Student: What is the target, and where is the site?

Tutor: It is UPF0102 protein BVG79_00261 from Rhodobacterales. The site spans helices, strands and loops in the latter part of its sequence.

Student: The target sequence is: MTNGLRNTLQGAAAEDAVLRHYQALGANLLHRRWRGAGAEIDLILQHADLTLFVEVKSAPTFDRAAFALSPAQAQRIIRAADSYMAGRLQPTRLDLALVDGQGHVRVIENAFFI

The starting antibody Fv is: VH: QVQLQQSRAELARPGASVKMSCKASGYDFTRYAMQWVKQRPGQALEWIGYILSLGNIIKNNQKFKDKATLTADKSSSTAYMQLSSLTSDDSAVYYCARGPSYFDYWGQGTTLTVSS VL: DIVLTQSPAILSVTPGDSVSLSCRASQSIILLLHWYQQRSHESPRLLITYIVTLASGIPSRFSGNGSGTDFTLNINSVETEDFGMYFCQQSFNLPFTFGGGTKLEIK

Predicted complex (target, then binder):
């Protein structure tokens, strides 16, 4: 397995762990790796009337994962979320989901400016 | 059940320093940033900065960079703000609040009076 | 810094009136606009996040709309406990900034 393919498989595993975390809380998947406005949103979920936009970051520790979202990336994801909403005025939230080296998930709600 | 309990009012002289506290309860302290906000009488709220104890991430408003120092103690779920080189312009109510983007729970405020 | 301009500065109304409070941003903040209430001698209270989402425990007479640079907080049938200050806040860029506020007062 090449490093590029291995990294892709590890990223998909992190996204799966995060998806299961939200599903256990009662959320349903709407889209995965949705593209718009020149960016990609890792997960778009529905929980009751709330639309959740989730960025997934993984690293060996949660502390390292928390540093992984740059301001520029956050801005692009926000614009993509706005594009997804297409002028609809619905309840929304943007979350940062962290995955450590053991596959444990920690969510920072409302967190795109970390 | 979320509660932010701030330290008592402070009276200080110009040039001194004070350290305020904000004790969090009812949630996992490491999952949310702690925000600090200044409000002078009859004036708008001013954002000072936040600290996320996970990763020790600190962001400051440039206006307060040399005025305010933010710290946190994970074991006591307490955030601190130290204000240095006090002047009368520092007389205000200071709030702590939870959240990195919007502020869903607020402390009761700590009033600082700086007088000669 | 992103400047948020609220208007009017003071809005005098009778309980039962419906009102709209304006917040205008100096640049697009897309959907990252939040609203707070502050009653006399109290801490701010979160009302609305992301333009439209009611915070927990907030009555449905409160609503928000807008996009980009122009945002509105609506109060349908003002009640006596609604009098006080209202602030908008943006979280699009650091530093986070607040509007100057609208005072909602009894006529």
């Amino acid at each position: 397995m090449t490093n590029g393919l291995r990294n892709t498989l590890q990223g998909a595993a992190a996204e799966d762990a995060v998806l299961r975390h939200y599903q256990a809380l009662g959320a349903n998947l709407l889209h995965r790796r949705w593209r718009g406005a020149g960016a990609e949103i890792d997960l778009i979920l529905q929980h009751a009337d709330l639309t959740l936009f989730v960025e997934v970051k993984s690293a060996p520790t949660f502390d390292r994962a928390a540093f992984a979202l740059s301001p520029a990336q956050a801005q692009r994801i926000i614009r993509a979320a706005d594009s997804y909403m297409a002028g609809r005025l619905q309840p929304t939230r943007l979350d940062l989901a962290l995955v450590d080296g053991q596959g444990h998930v920690r969510v920072i709600e409302n967190a795109f400016f970390i | 059940q979320v509660q932010l309990q701030q330290s008592r009012a402070e009276l200080a002289r110009p040039g001194a320093s004070v350290k305020m506290s904000c004790k969090a309860s009812g949630y996992d302290f490491t999952r949310y940033a702690m925000q600090w906000v200044k409000q002078r009488p009859g004036q708008a709220l001013e954002w000072i900065g936040y600290i996320l104890s996970l990763g020790n991430i600190i962001k400051n408003n440039q206006k307060f960079k040399d005025k305010a120092t933010l710290t946190a103690d994970k074991s006591s779920s307490t955030a601190y703000m130290q204000l240095s080189s006090l002047t009368s312009d520092d007389s205000a109510v200071y709030y702590c609040a939870r959240g990195p983007s919007y502020f869903d729970y607020w402390g009761q405020g700590t009033t600082l009076t700086v007088s000669s | 810094d992103i400047v948020l301009t609220q208007s009017p500065a003071i809005l005098s109304v009778t309980p039962g009136d419906s009102v709209s409070l304006s917040c205008r941003a100096s640049q697009s903040i897309i959907l990252l606009l939040h609203w707070y209430q502050q009653r006399s001698h109290e801490s701010p209270r979160l009302l609305i996040t992301y333009i439209v989402t009611l915070a927990s425990g907030i009555p449905s007479r409160f609503s928000g709309n807008g996009s980009g640079t122009d945002f509105t907080l609506n109060i349908n049938s003002v009640e006596t406990e609604d009098f006080g200050m209202y602030f908008c806040q943006q979280s699009f860029n650091l530093p986070f900034t607040f509007g100057g506020g609208t005072k909602l007062e009894i006529k």

Tutor: Numbering runs sequentially along each chain, heavy (HC) and light (LC). All structures and binding effects here come from computation, not measurement.

Student: Is predicted binding preserved, improved or reduced following HC Gly55Asn with LC Leu32Arg?

Tutor: Reduced, with no reliable pose. Gly55 in CDR-H2 hydrogen-bonds through its backbone to target Asp63, and Leu32 in CDR-L1 packs against target Ile78. Asparagine may strain the loop, or arginine may bury a charge; either replacement could be responsible.

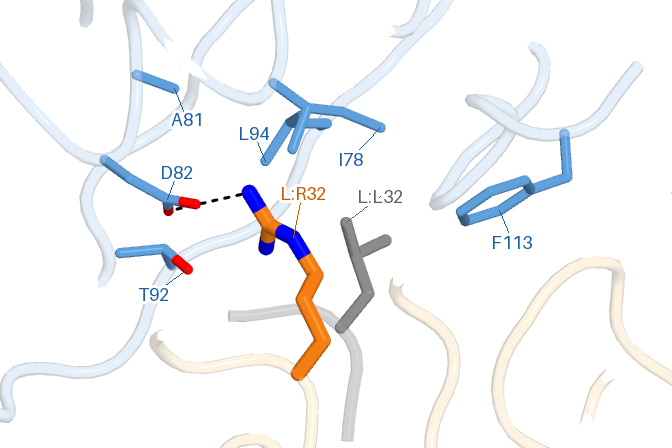
LC Leu32Arg near target Ile78, Asp82 and Phe113, with the old side chain gray, the new one orange and target residues blue. Only one of the repeated predictions is pictured each time, with dashes for its possible hydrogen bonds; only those that persist from model to model count as bonds in the text.

Student: Might the HC Ala33Ile variant be expected to bind more poorly?

Tutor: Yes, poorer binding is expected. Ala33 in CDR-H1 has no steady target contact and the variant's placement is uncertain, so contacts don't explain this.

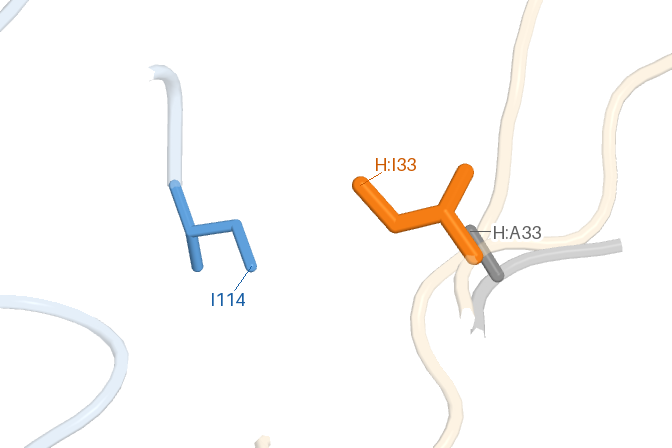
HC Ala33Ile with target Ile114.

Student: Is predicted binding better after LC Tyr50Gly with Val52Trp, or not?

Tutor: Not. It's worse, without a dependable pose. In CDR-L2, Tyr50 lies against target Thr92, Arg93 and Leu94 and hydrogen-bonds to Asn110, while Val52 meets target Leu89 and Gln90. Glycine removes the ring and tryptophan adds bulk; both could hurt.

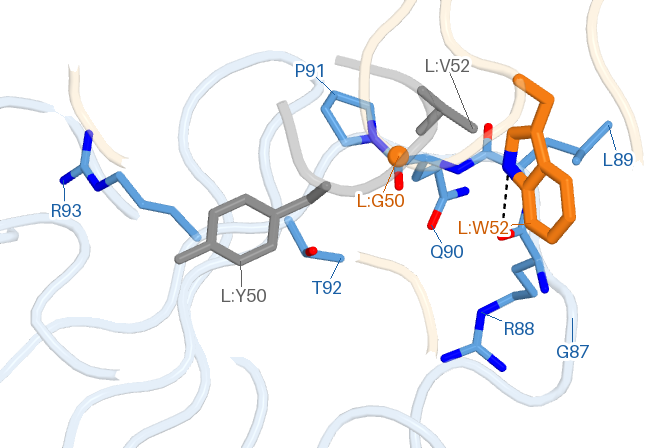
LC Tyr50Gly and Val52Trp beside target Leu89 through Arg93.

Student: Does LC Tyr50Asp preserve, improve or reduce predicted binding?

Tutor: It reduces it, and the pose is unresolved. Aspartate might seem to suit target Arg93, but it probably cannot replace tyrosine's broad packing surface or reach Asn110.

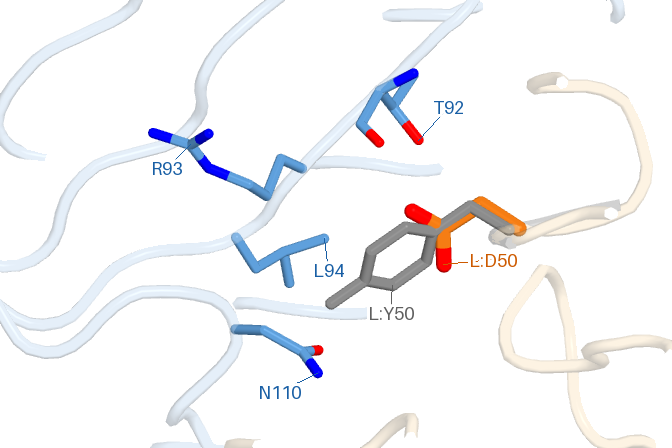
LC Tyr50Asp laid onto the earlier design's pose, with target Thr92, Arg93, Leu94 and Asn110.

Student: Might LC Ile30Glu be expected to weaken binding?

Tutor: Yes, it should, and no convincing pose emerges. Ile30 in CDR-L1 rests on target Ile78, Arg79 and Asp82. Glutamate could pair with Arg79, but repulsion from Asp82 may dominate.

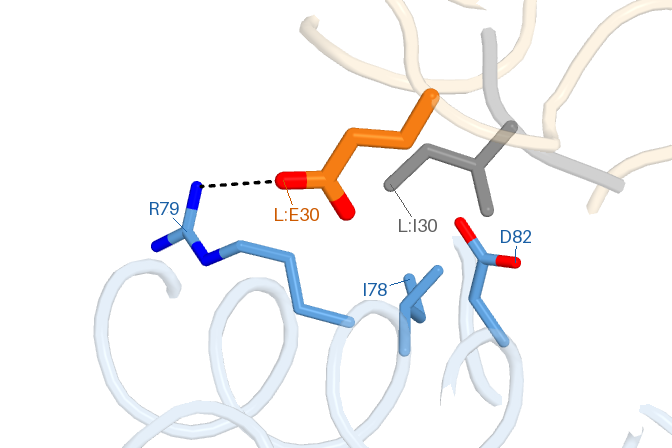
LC Ile30Glu with target Ile78, Arg79 and Asp82.

Student: Is modelled binding better after HC Leu54Ala with Ser101Thr?

Tutor: No, worse, with the placement in doubt. Leu54 covers target Phe62 and Asp63; Ser101 in CDR-H3 packs on target Asn110 and shares a backbone hydrogen bond with it. Lost hydrophobic cover or crowding by threonine's methyl could explain it.

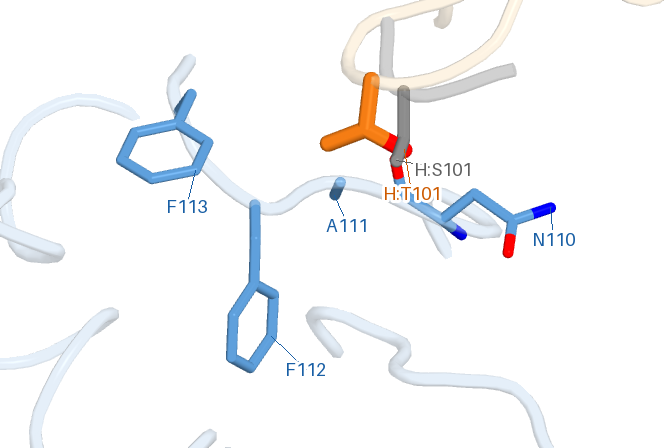
HC Ser101Thr near target Asn110 through Phe113.

Student: Is predicted binding preserved, improved or reduced following LC Val52Leu?

Tutor: Reduced, with no trustworthy pose. Leucine is hydrophobic too, but longer and differently branched. Together with the tryptophan variant, this suggests limited room beside target Leu89 and Gln90.

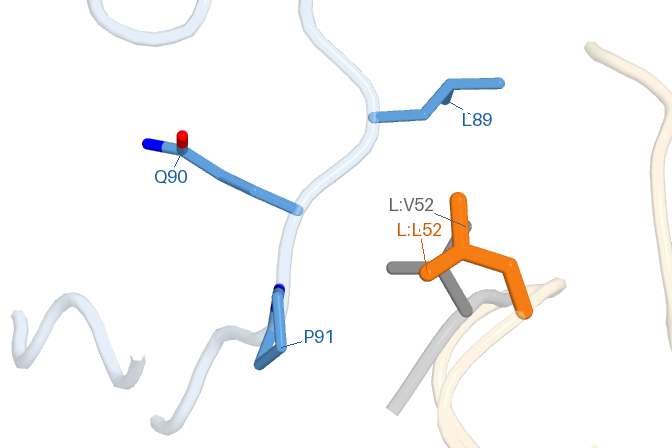
LC Val52Leu with target Leu89, Gln90 and Pro91.

Student: Might HC Tyr102Pro be expected to bind more poorly?

Tutor: No; it should bind better, and it becomes the running best. Proline packs on target Asn110 as tyrosine does, so the aromatic ring seems dispensable. LC Tyr50 gains a hydrogen bond to target Leu94's backbone, while HC Ser101 stops packing on Asn110. CDR-H3 may settle differently.

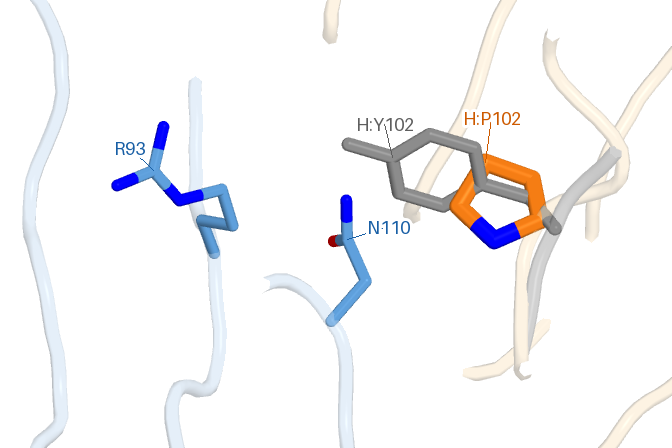
HC Tyr102Pro with target Arg93 and Asn110.

Student: Is predicted binding better after LC Ile30Ala with Leu32Met, or not?

Tutor: Better, yes, and both carry forward. Alanine gives up target Ile78 and Arg79 but still touches Asp82, and flexible methionine keeps leucine's Ile78 contact. LC Leu31 now reaches target Ala81 and LC Phe92 reaches target Arg79, though Tyr50's new hydrogen bond goes. The pair may let the light chain fit the helix more closely.

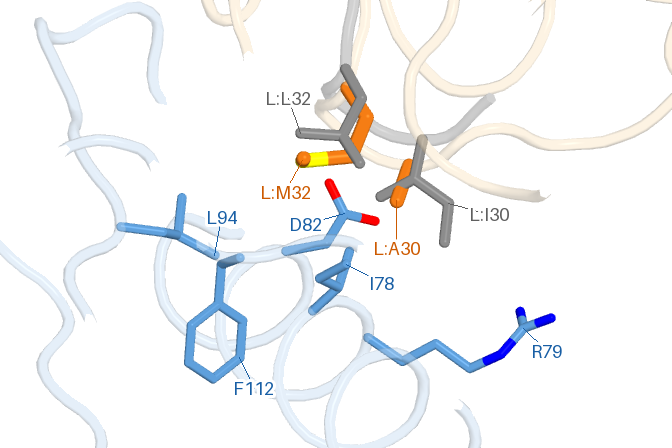
LC Ile30Ala and Leu32Met with target Ile78, Arg79 and Asp82.

Student: Do HC Pro100Gly, LC Ala30Ser and LC Leu94Val together preserve, improve or reduce predicted binding?

Tutor: They roughly preserve it, so the running best stands. Proline packs on target Asn110, Ala111 and Phe113, whereas glycine only grazes Asn110 and Phe113. Serine keeps the target Asp82 contact, and valine in CDR-L3 reaches target Ile114 where leucine has no steady partner. Gains and losses may cancel.

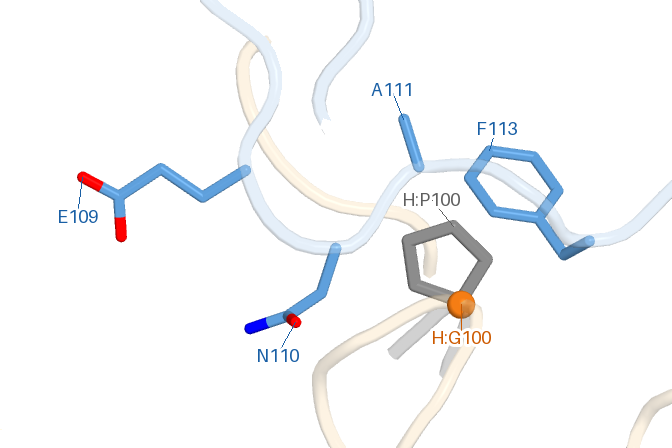
HC Pro100Gly with target Glu109, Asn110, Ala111 and Phe113.

Student: Might LC Ser91Thr be expected to bind more poorly?

Tutor: No; binding should be similar, and serine stays. This CDR-L3 serine only brushes target Phe113, and threonine makes no lasting contact, so little seems at stake.

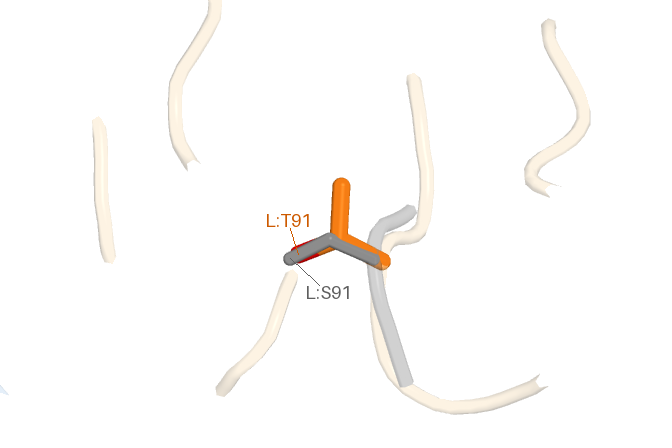
LC Ser91Thr, with no target residue close enough to be drawn.

Student: Is predicted binding better after HC Tyr50Asn, Pro102Gln and Phe103Tyr?

Tutor: Better, yes, making a new running best. Asn50 trades tyrosine's packing on target Phe113 for light contact with Phe113 and Ile114. Gln102 keeps the packing on target Asn110, and its amide adds a hydrogen bond. Neither residue at 103 steadily touches the target. HC Ser101 also gains a hydrogen bond to Asn110's backbone. Polar pairing may help, but no replacement earns the credit alone.

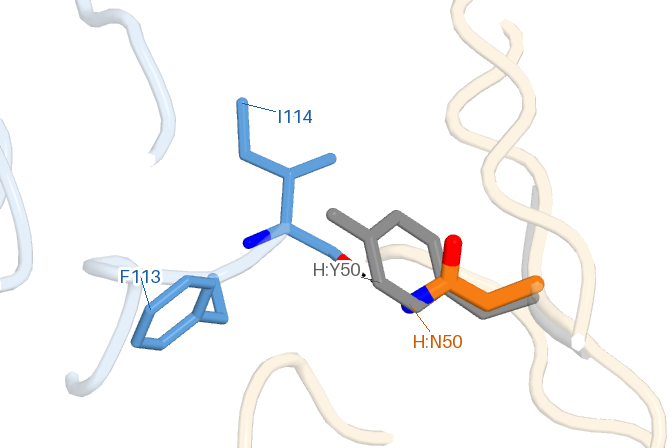
HC Tyr50Asn with target Phe113 and Ile114.

Student: On this background, is predicted binding preserved, improved or reduced following LC Ser91Thr?

Tutor: Preserved, and the replacement is not kept. Serine skims target Ile78 and Phe113, threonine only Phe113, and LC Leu31 loses its packing on target Thr92. The extra methyl appears to offer nothing.

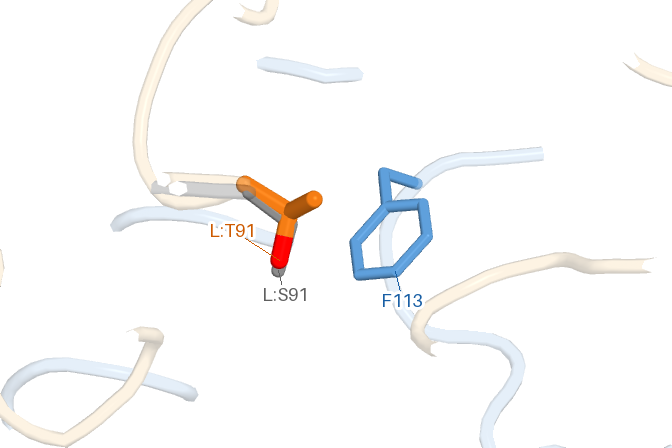
LC Ser91Thr with target Phe113.

Student: Might HC Gly99Ser be expected to bind more poorly?

Tutor: No; it should bind better, and it joins the running best. Glycine has no steady contact, and serine only lightly touches target Ala111 and Ile114. Neighboring HC Pro100 shifts its packing from target Asn110 to Ile114 and gains a backbone hydrogen bond to Asn110, so serine may act by shaping CDR-H3. That is despite HC Arg31 losing a hydrogen bond to target Val107's backbone and approaching the like-charged Arg106.

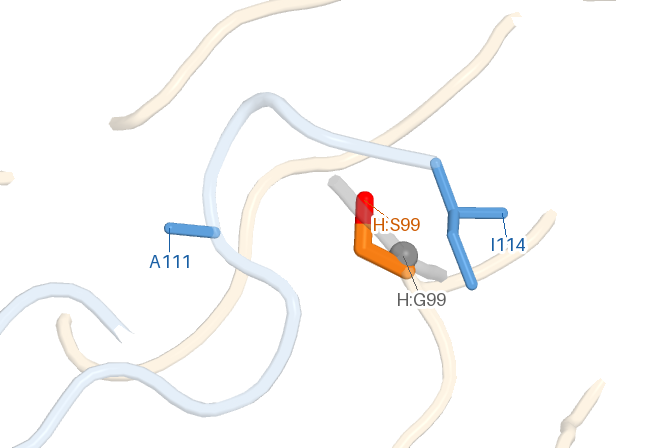
HC Gly99Ser with target Ala111 and Ile114.

Student: Is predicted binding better after HC Ala33Ile, LC Ser91Thr and LC Asn93Asp, or not?

Tutor: Not better; about unchanged, so none is kept. Ile33 reaches target Ala111 and Ile114, which alanine does not, while HC Pro100 loses Ile114. Thr91 retains serine's hydrogen bond to target Phe113's backbone and adds packing. Asp93, like asparagine, hydrogen-bonds to target Gln75. Ala33Ile's earlier penalty therefore seems to depend on its surroundings.

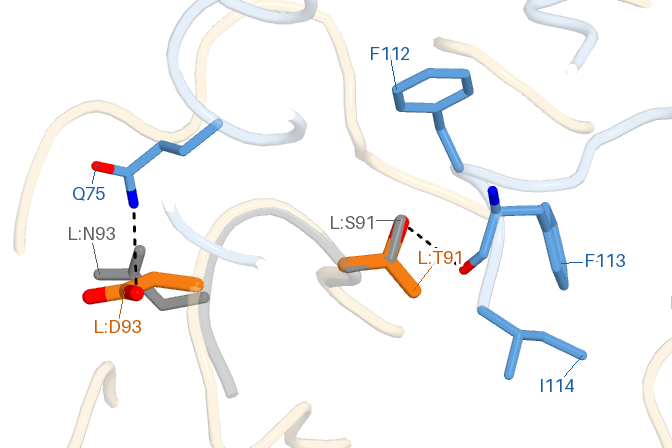
LC Ser91Thr and Asn93Asp with target Gln75 and Phe112 through Ile114.

Student: Which design is best overall?

Tutor: The one with HC Tyr50Asn, Gly99Ser, Tyr102Gln and Phe103Tyr, plus LC Ile30Ala and Leu32Met. It is predicted to bind far better than the start, with a confidently modelled interface: VH: QVQLQQSRAELARPGASVKMSCKASGYDFTRYAMQWVKQRPGQALEWIGNILSLGNIIKNNQKFKDKATLTADKSSSTAYMQLSSLTSDDSAVYYCARSPSQYDYWGQGTTLTVSS VL: DIVLTQSPAILSVTPGDSVSLSCRASQSIALMLHWYQQRSHESPRLLITYIVTLASGIPSRFSGNGSGTDFTLNINSVETEDFGMYFCQQSFNLPFTFGGGTKLEIK

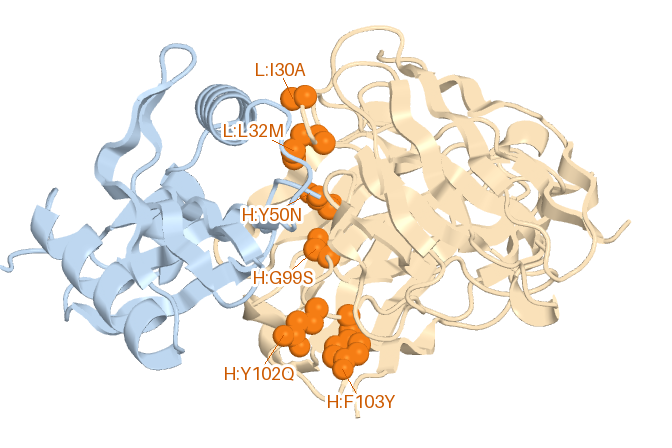
The final complex, with the target pale blue, the binder pale orange and side chains that differ from the start as orange spheres.

Student: So what does this target want from a binder?

Tutor: The predictions favor aromatic LC Tyr50 across target Thr92 to Leu94, hydrogen-bonding to Asn110, with compact LC Val52 beside Leu89 and Gln90. Along the helix bearing target Ile78 and Asp82, they favor a small, uncharged residue at LC 30 and methionine at LC 32, tested as a pair. LC Phe92 packs there too, and LC Asn93 hydrogen-bonds to target Gln75.

In CDR-H3, they favor Ser99, with Pro100's backbone bonded to target Asn110. Gln102 belongs to a favorable combination, though its direct contact does not persist. Target Phe112 to Ile114 take mainly hydrophobic partners, including HC Ile57, HC Pro100, LC Met32 and LC Phe96, while HC Leu54 and Gly55 meet target Phe62 and Asp63.

The predictions argue against glutamate at LC 30, losing the LC Tyr50 ring and enlarging LC Val52. More tentatively, since they come with other replacements, avoid arginine at LC 32, asparagine at HC 55, alanine at HC 54 and threonine at HC 101.